Editing an antibody Fv against the PWWP domain of a fission yeast protein

The target is the PWWP domain of PWWP domain-containing protein 3 from Schizosaccharomyces pombe.

Target sequence: NGEYVLAKMSSFPWWPARVASQKSIPTEVRERLKRNFRMDNGIFVQFLPSRDYAIISSSNVLPLTVD

Starting Fv, numbered sequentially along each chain: VH: EVQLVESGGGLVQPGGSLRLSCAASGFIFYLFYMNWVRQAPGKGLEWVGEIKTKPDSYTTHYAESVKGRFTISRDDSKNSLYLQMNSLKTEDTAVYYCARGHPSSDYPLLINGGRAPWGQGTTVTVSS VL: DIVMTQTPLSLSVTPGQPASISCKSSQSLLDSDGYNQLNWVLQKPGQSPQRLIYEASFRASGVPDRFSGSGSGTDFTLKISRVEAEDVGVYYCMQSLRLLTFGQGTKLEIK

Backbone model:
């Protein structure tokens, strides 16, 4: 399972997400997201709790840490 | 949990006005188009209108039956969707739902994960 | 406008038996990427609608695998492989290619 992170799309606020592994993301969804992503540094995430899928630049992903 | 909560329904006379609200939580509200859908007593679902997102200049579209009388707006800072209903008619009597629509067309890097939340609805009754 | 037509409008099924609902659109629902913008929505008695299937064949999160969707273009089918008591309600097809349009609904009952 993927780790919990904060992820940001473009100029929008950071939002909680989970890093999506190949097991947790349908192949068709992964290929659609990759087709539209122009860079090598994409991380697949699933936003929480809605479970919407996205591909996010690694520079816009931060680990979520709980004290 | 993902939630949409409608409010503002009530009893109103024909020709009157009413404003419905929808409070959203649990998803990134400003990335999604939002819809109003209604259901008259004993009838099926009827789309009322759509509002797009900031990159689309919050463009709205309406069913012919409500065009010119209803206005959809949103406040992304409050995660809220609104329906202003003017010149109400008896045929507007229905339960009104807000529903999440498509992700903004400007964000092809996001795909709907399968949940399309609907609220529990708020009832509008238009009668003399 | 895109018109959605459902058949049958009412369906009475013995528990454990399959059910099938047809939906036809007046225009193709294929988008420019080749995905069918067709959704199946269930409204259980006394509840709000909930989406079961999107893009004709993909189950929404949490929907049991006894629900399956198929079809393309203008002809679509929702199948329930083994109807359970909790499946009662009204099923709507809904196109999302150009705004939203609903079919008339199919009421599923247990006999």
């Amino acid at each position: 399972n993927g780790e919990y992170v904060l992820a940001k799309m473009s100029s929008f606020p950071w939002w909680p997400a989970r890093v999506a592994s190949q097991k947790s993301i349908p192949t068709e969804v992964r290929e659609r997201l990759k087709r539209n992503f122009r860079m090598d540094n994409g991380i697949f995430v699933q936003f929480l709790p809605s479970r919407d899928y996205a591909i996010i630049s690694s520079s816009n992903v931060l680990p979520l840490t709980v004290d | 949990e993902v939630q949409l909560v409608e409010s503002g329904g009530g009893l109103v006379q024909p020709g009157g006005s009413l404003r419905l609200s929808c409070a959203a939580s649990g998803f990134i509200f400003y990335l999604f188009y939002m819809n109003w859908v209604r259901q008259a007593p004993g009838k099926g679902l009827e789309w009322v209108g759509e509002i797009k997102t900031k990159p689309d200049s919050y463009t709205t579209h309406y069913a012919e039956s409500v065009k010119g009388r209803f206005t959809i707006s949103r406040d992304d800072s409050k995660n809220s969707l609104y329906l202003q209903m003017n010149s109400l008619k008896t045929e507007d009597t229905a339960v009104y739902y807000c529903a999440r629509g498509h992700p903004s067309s400007d964000y092809p890097l996001l795909i709907n994960g399968g949940r399309a939340p609907w609220g529990q609805g708020t009832t509008v009754t238009v009668s003399s | 406008d895109i018109v959605m037509t459902q058949t049958p409008l009412s369906l009475s099924v013995t528990p454990g038996q399959p059910a099938s609902i047809s939906c036809k659109s007046s225009q193709s629902l294929l988008d420019s990427d080749g995905y069918n913008q067709l959704n199946w929505v269930l409204q259980k008695p006394g509840q709000s609608p909930q989406r079961l299937i999107y893009e004709a064949s993909f189950r929404a999160s949490g929907v049991p695998d006894r629900f399956s969707g198929s079809g393309s273009g203008t002809d679509f089918t929702l199948k329930i492989s083994r109807v359970e008591a909790e499946d009662v309600g009204v099923y709507y097809c809904m196109q999302s290619l150009r705004l939203l349009t609903f079919g008339q609904g199919t009421k599923l009952e247990i006999k």

Nothing here was tested in a lab, and every structure and effect on binding is a model's prediction.

Step 1 makes heavy-chain G113K and light-chain Y35E in the starting design, our first reference. The glycine, in CDR-H3, grazes target R51, D52 and Y53, while the tyrosine, in CDR-L1, rests against target R32. The predicted call is worse. No reliable pose emerges to explain why, and either edit could be responsible.

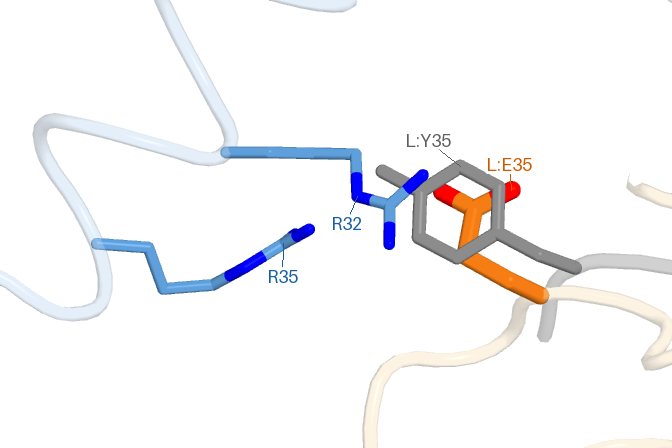
Light-chain Y35E, with the old side chain in gray, the new one in orange and target R32 and R35 in blue. In every panel, a dashed line is a polar contact in that particular model; the text counts only contacts that most of the models share.

Step 2 combines heavy-chain L31V with light-chain Y35Q/F58K. The old residues, in CDR-H1, CDR-L1 and CDR-L2, lie against target F12, R32 and E28 respectively. The modelled hold on the target is neither tighter nor looser. The valine loses F12, the glutamine keeps R32, and the lysine forms a salt bridge with E28 but sits near the positive R32. Gains and losses may cancel.

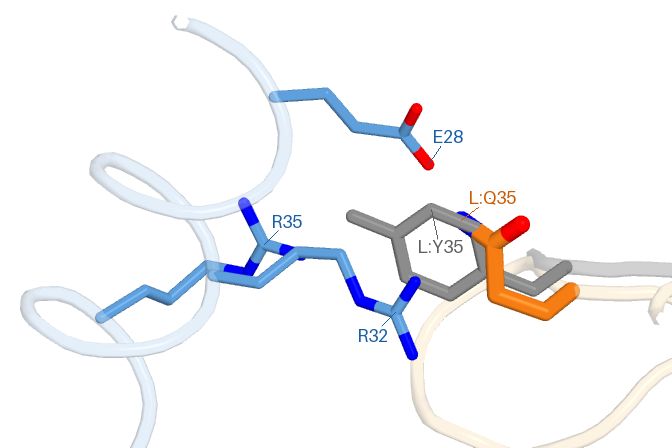
Light-chain Y35Q with target E28, R32 and R35.

Step 3 is heavy-chain I28P, replacing a CDR-H1 isoleucine that nestles against target W15 and F47. The computed verdict is neutral for binding. The pose is uncertain, though, so we cannot say that proline keeps those contacts.

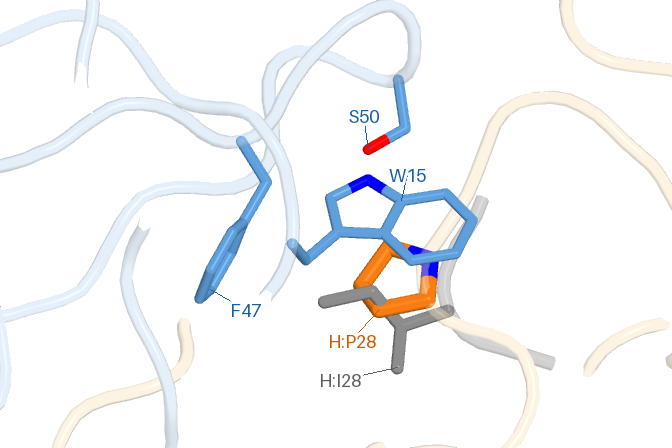
Heavy-chain I28P with target W15, F47 and S50.

Step 4 makes heavy-chain G26T/G113Y. G26, in CDR-H1, shares a backbone hydrogen bond with target S50, and G113 only skims the target. The variant brings no predicted gain or loss. The threonine keeps the bond and touches target P49, which heavy-chain V2 lets go, while the tyrosine reaches target P26, V29 and Y53. Added contact does not always improve a design.

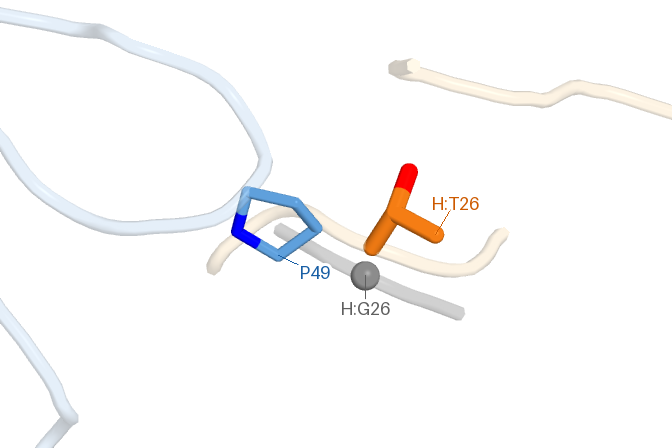
Heavy-chain G26T with target P49.

Step 5, heavy-chain R115L, replaces a CDR-H3 arginine that lies near another positive residue, target R51. The model's call is worse, so the starting design remains the reference. Removing a like charge might be expected to help, and without a trustworthy pose the loss goes unexplained.

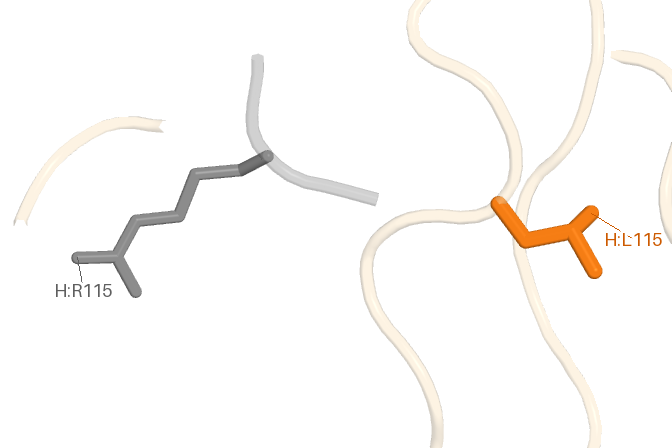
Heavy-chain R115L, with the old binder laid onto the new pose and no target residue near enough to draw.

Step 6 pairs heavy-chain I111P with light-chain F58Y. The isoleucine, in CDR-H3, sits against the target's helical V29, R32 and L33 and bonds backbone to backbone with target Y53. The phenylalanine touches target E28. The predicted hold is tighter, and this becomes the reference.

The proline only brushes target D52, the tyrosine hydrogen-bonds to E28, and heavy-chain L31 picks up target M9. Proline restricts the backbone and has no amide hydrogen to donate, so it may rearrange the loop, while the tyrosine's hydroxyl suits an acidic partner. Neither edit can be credited alone.

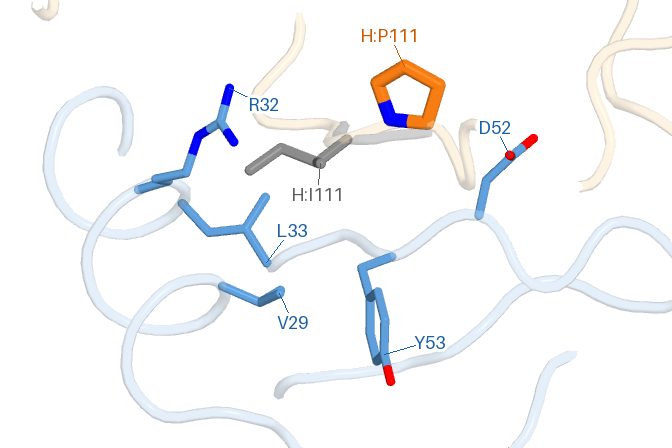
Heavy-chain I111P with target V29, R32, L33, D52 and Y53.

Step 7 is heavy-chain Y30G, removing a CDR-H1 ring that leans on target F12 and P13. This variant is a keeper, predicted to bind far better, and is the new reference. The glycine hardly meets F12, but heavy-chain I28 and L31 now both press against it, and heavy-chain Y107 gains target S10. Less bulk, or glycine's backbone freedom, probably lets its neighbors settle around this target loop.

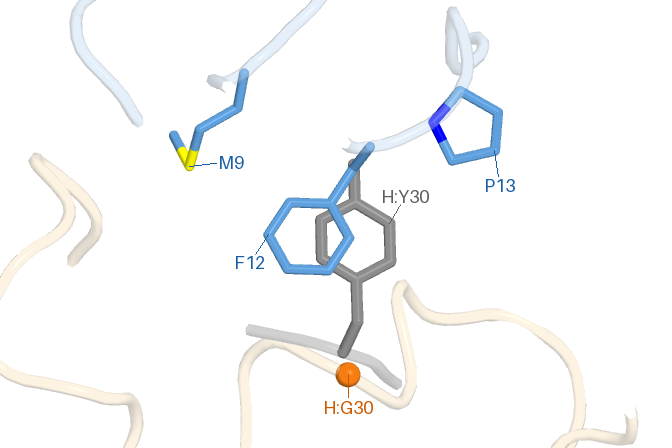
Heavy-chain Y30G with target M9, F12 and P13.

Step 8 makes heavy-chain I28V/L109Y. In the reference, I28 touches target F12, W15 and F47, and L109, in CDR-H3, touches target M9, F47 and D52. The predicted verdict is destabilizing for binding. The tyrosine keeps the leucine's partners and adds a hydrogen bond to D52, but the shorter valine no longer reaches F47. Lost hydrophobic contact may outweigh the new bond, or the larger ring may fit less well.

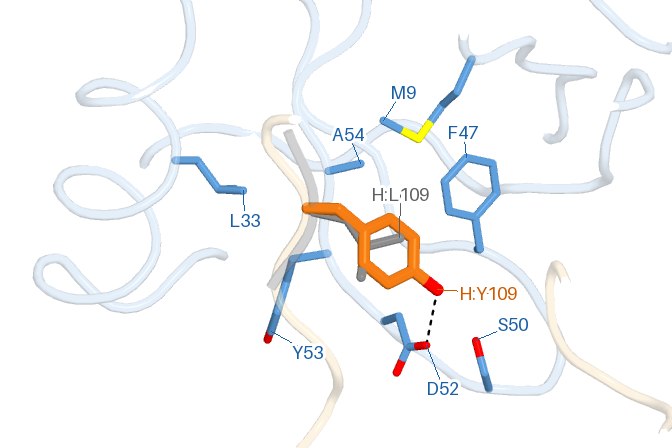
Heavy-chain L109Y with nearby target residues including M9, F47 and D52.

Step 9 makes heavy-chain I28D/Y107M/N112Y. I28 sits on the same aromatic patch, Y107 covers target M9, S10 and F12, and N112 touches target R51 while its backbone hydrogen-bonds to D52. The computed call is far worse, with no dependable pose. A charge among aromatic rings is a plausible cost, although the two CDR-H3 edits could contribute too.

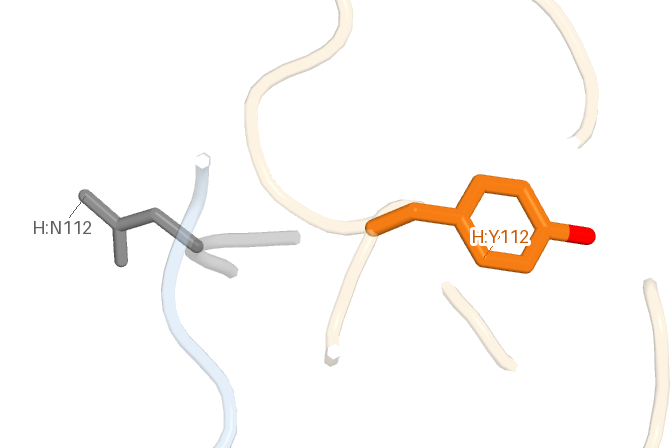
Heavy-chain N112Y, with the old binder laid onto the new pose and no target residue near enough to draw.

Step 10 combines heavy-chain L109I/L110V with light-chain Y58N. L109 meets target M9, F47 and D52, and Y58 hydrogen-bonds to target E28. L110 by now occupies the place heavy-chain I111 first held, against target V29, R32 and L33 with a backbone bond to Y53, so the loop appears to have slipped by one residue. The modelled hold is tighter, and all three edits enter the reference.

The isoleucine keeps F47 and D52, the valine keeps all its predecessor's contacts, and the asparagine nearly loses E28. These contacts do not explain the gain. One possibility is that isoleucine and valine, both beta-branched, favor the extended backbone that pairs with the target's strand, but no edit is isolated here.

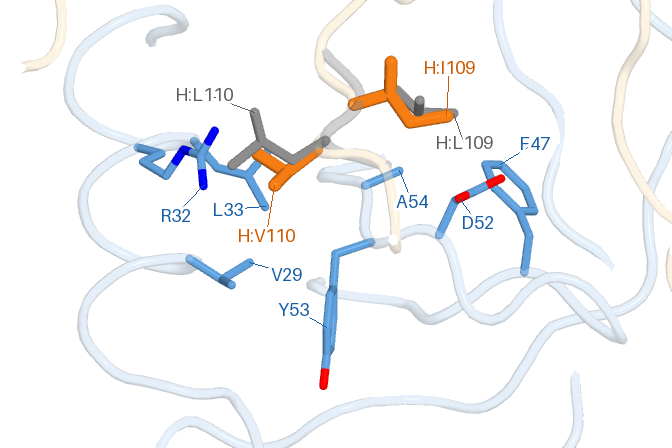
Heavy-chain L109I/L110V with target V29, R32, L33, F47, D52, Y53 and A54.

Step 11, heavy-chain L31A, trims a leucine that contacts target M9 and F12. The predicted verdict is stabilizing for binding, and the edit joins the reference. The alanine still touches F12, while heavy-chain I109 takes up M9. A small side chain here may leave CDR-H3 more room. Valine showed no benefit in step 2, but it came with other edits on a different reference.

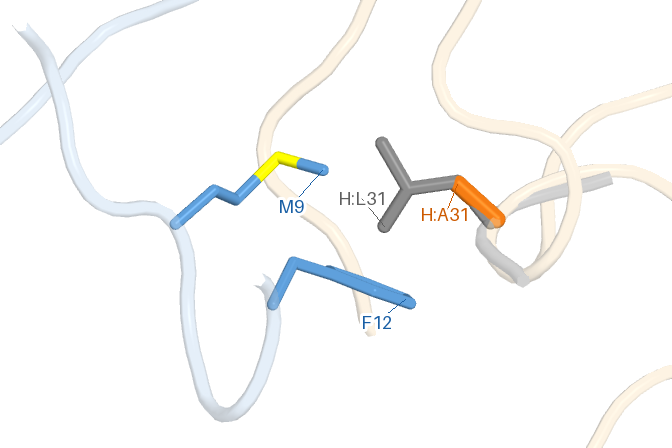
Heavy-chain L31A with target M9 and F12.

Step 12 is heavy-chain R115Y, at the arginine still close to target R51. The variant shows no computed gain or loss and is not kept. The like-charge pairing disappears, but the tyrosine finds no lasting contact with the target. Taken with the leucine in step 5, this suggests that the repulsion is not a major burden.

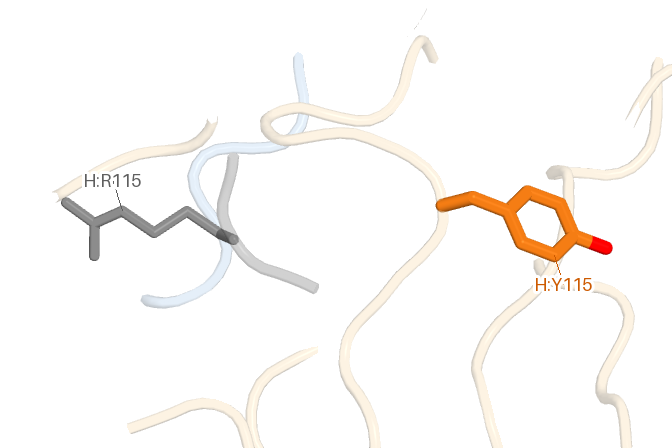
Heavy-chain R115Y, with the old binder laid onto the new pose and no target residue near enough to draw.

Step 13 makes light-chain Y35Q alone, where the tyrosine now lies against target E28 and R32. The predicted call is no difference, so the reference stands. The glutamine retains R32, and light-chain D33 gains a salt bridge to that arginine. As in step 2, the ring seems dispensable.

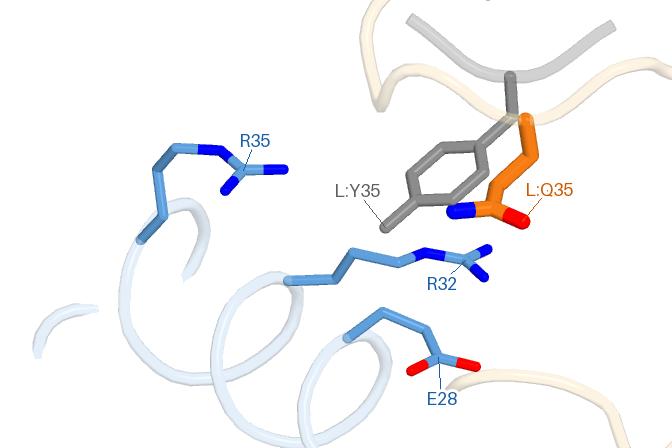
Light-chain Y35Q with target E28, R32 and R35.

Step 14 is heavy-chain P108G. This CDR-H3 proline rests on target M9 and F37 and shares a backbone hydrogen bond with target I55. The expected hold is looser. Glycine makes only glancing contacts and loses the bond, probably because the proline ring both fills space and steadies the loop.

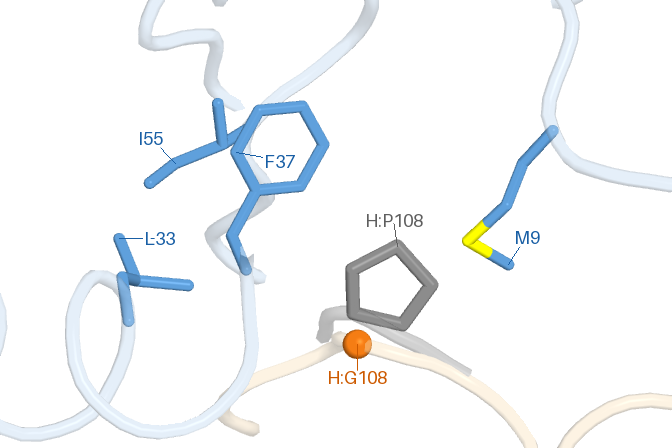
Heavy-chain P108G with target M9, L33, F37 and I55.

The best design overall comes from step 11. Relative to the start it carries heavy-chain Y30G/L31A/L109I/L110V/I111P and light-chain F58N, and it is predicted to bind far better, with a confidently modelled interface.

Final sequence: VH: EVQLVESGGGLVQPGGSLRLSCAASGFIFGAFYMNWVRQAPGKGLEWVGEIKTKPDSYTTHYAESVKGRFTISRDDSKNSLYLQMNSLKTEDTAVYYCARGHPSSDYPIVPNGGRAPWGQGTTVTVSS VL: DIVMTQTPLSLSVTPGQPASISCKSSQSLLDSDGYNQLNWVLQKPGQSPQRLIYEASNRASGVPDRFSGSGSGTDFTLKISRVEAEDVGVYYCMQSLRLLTFGQGTKLEIK

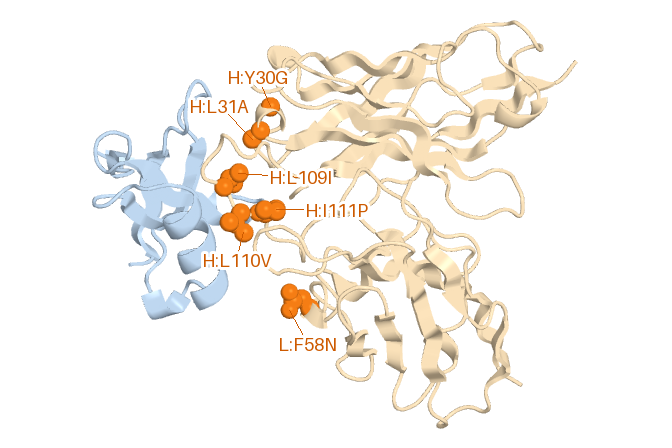
The whole final complex, with the target in pale blue, the binder in pale orange and the side chains that differ from the start as orange spheres.

For this target, the predictions favor a CDR-H3 that pairs with the backbone of target Y53 and I55 and presents hydrophobic side chains along the way. On the heavy chain, that means an aromatic Y107 over target M9 and F12, a rigid P108, and branched I109 and V110 facing target F47 and the helix respectively, followed by P111. Those last three arrived in combined edits, so their separate worth is uncertain. Heavy-chain R100 and N112 supply polar partners for target D52.

In CDR-H1 they favor a backbone bond from heavy-chain position 26 to target S50, isoleucine at 28 against target F12, W15 and F47, and small residues at 30 and 31. Acidic light-chain D33 and E55 meet target R35 and R32, while light-chain position 35 accepts glutamine and 58 appears tolerant. The predictions argue against tyrosine at heavy-chain 30, glycine at 108 and leucine at 115, and, less certainly, against shortening or charging the side chain at heavy-chain 28.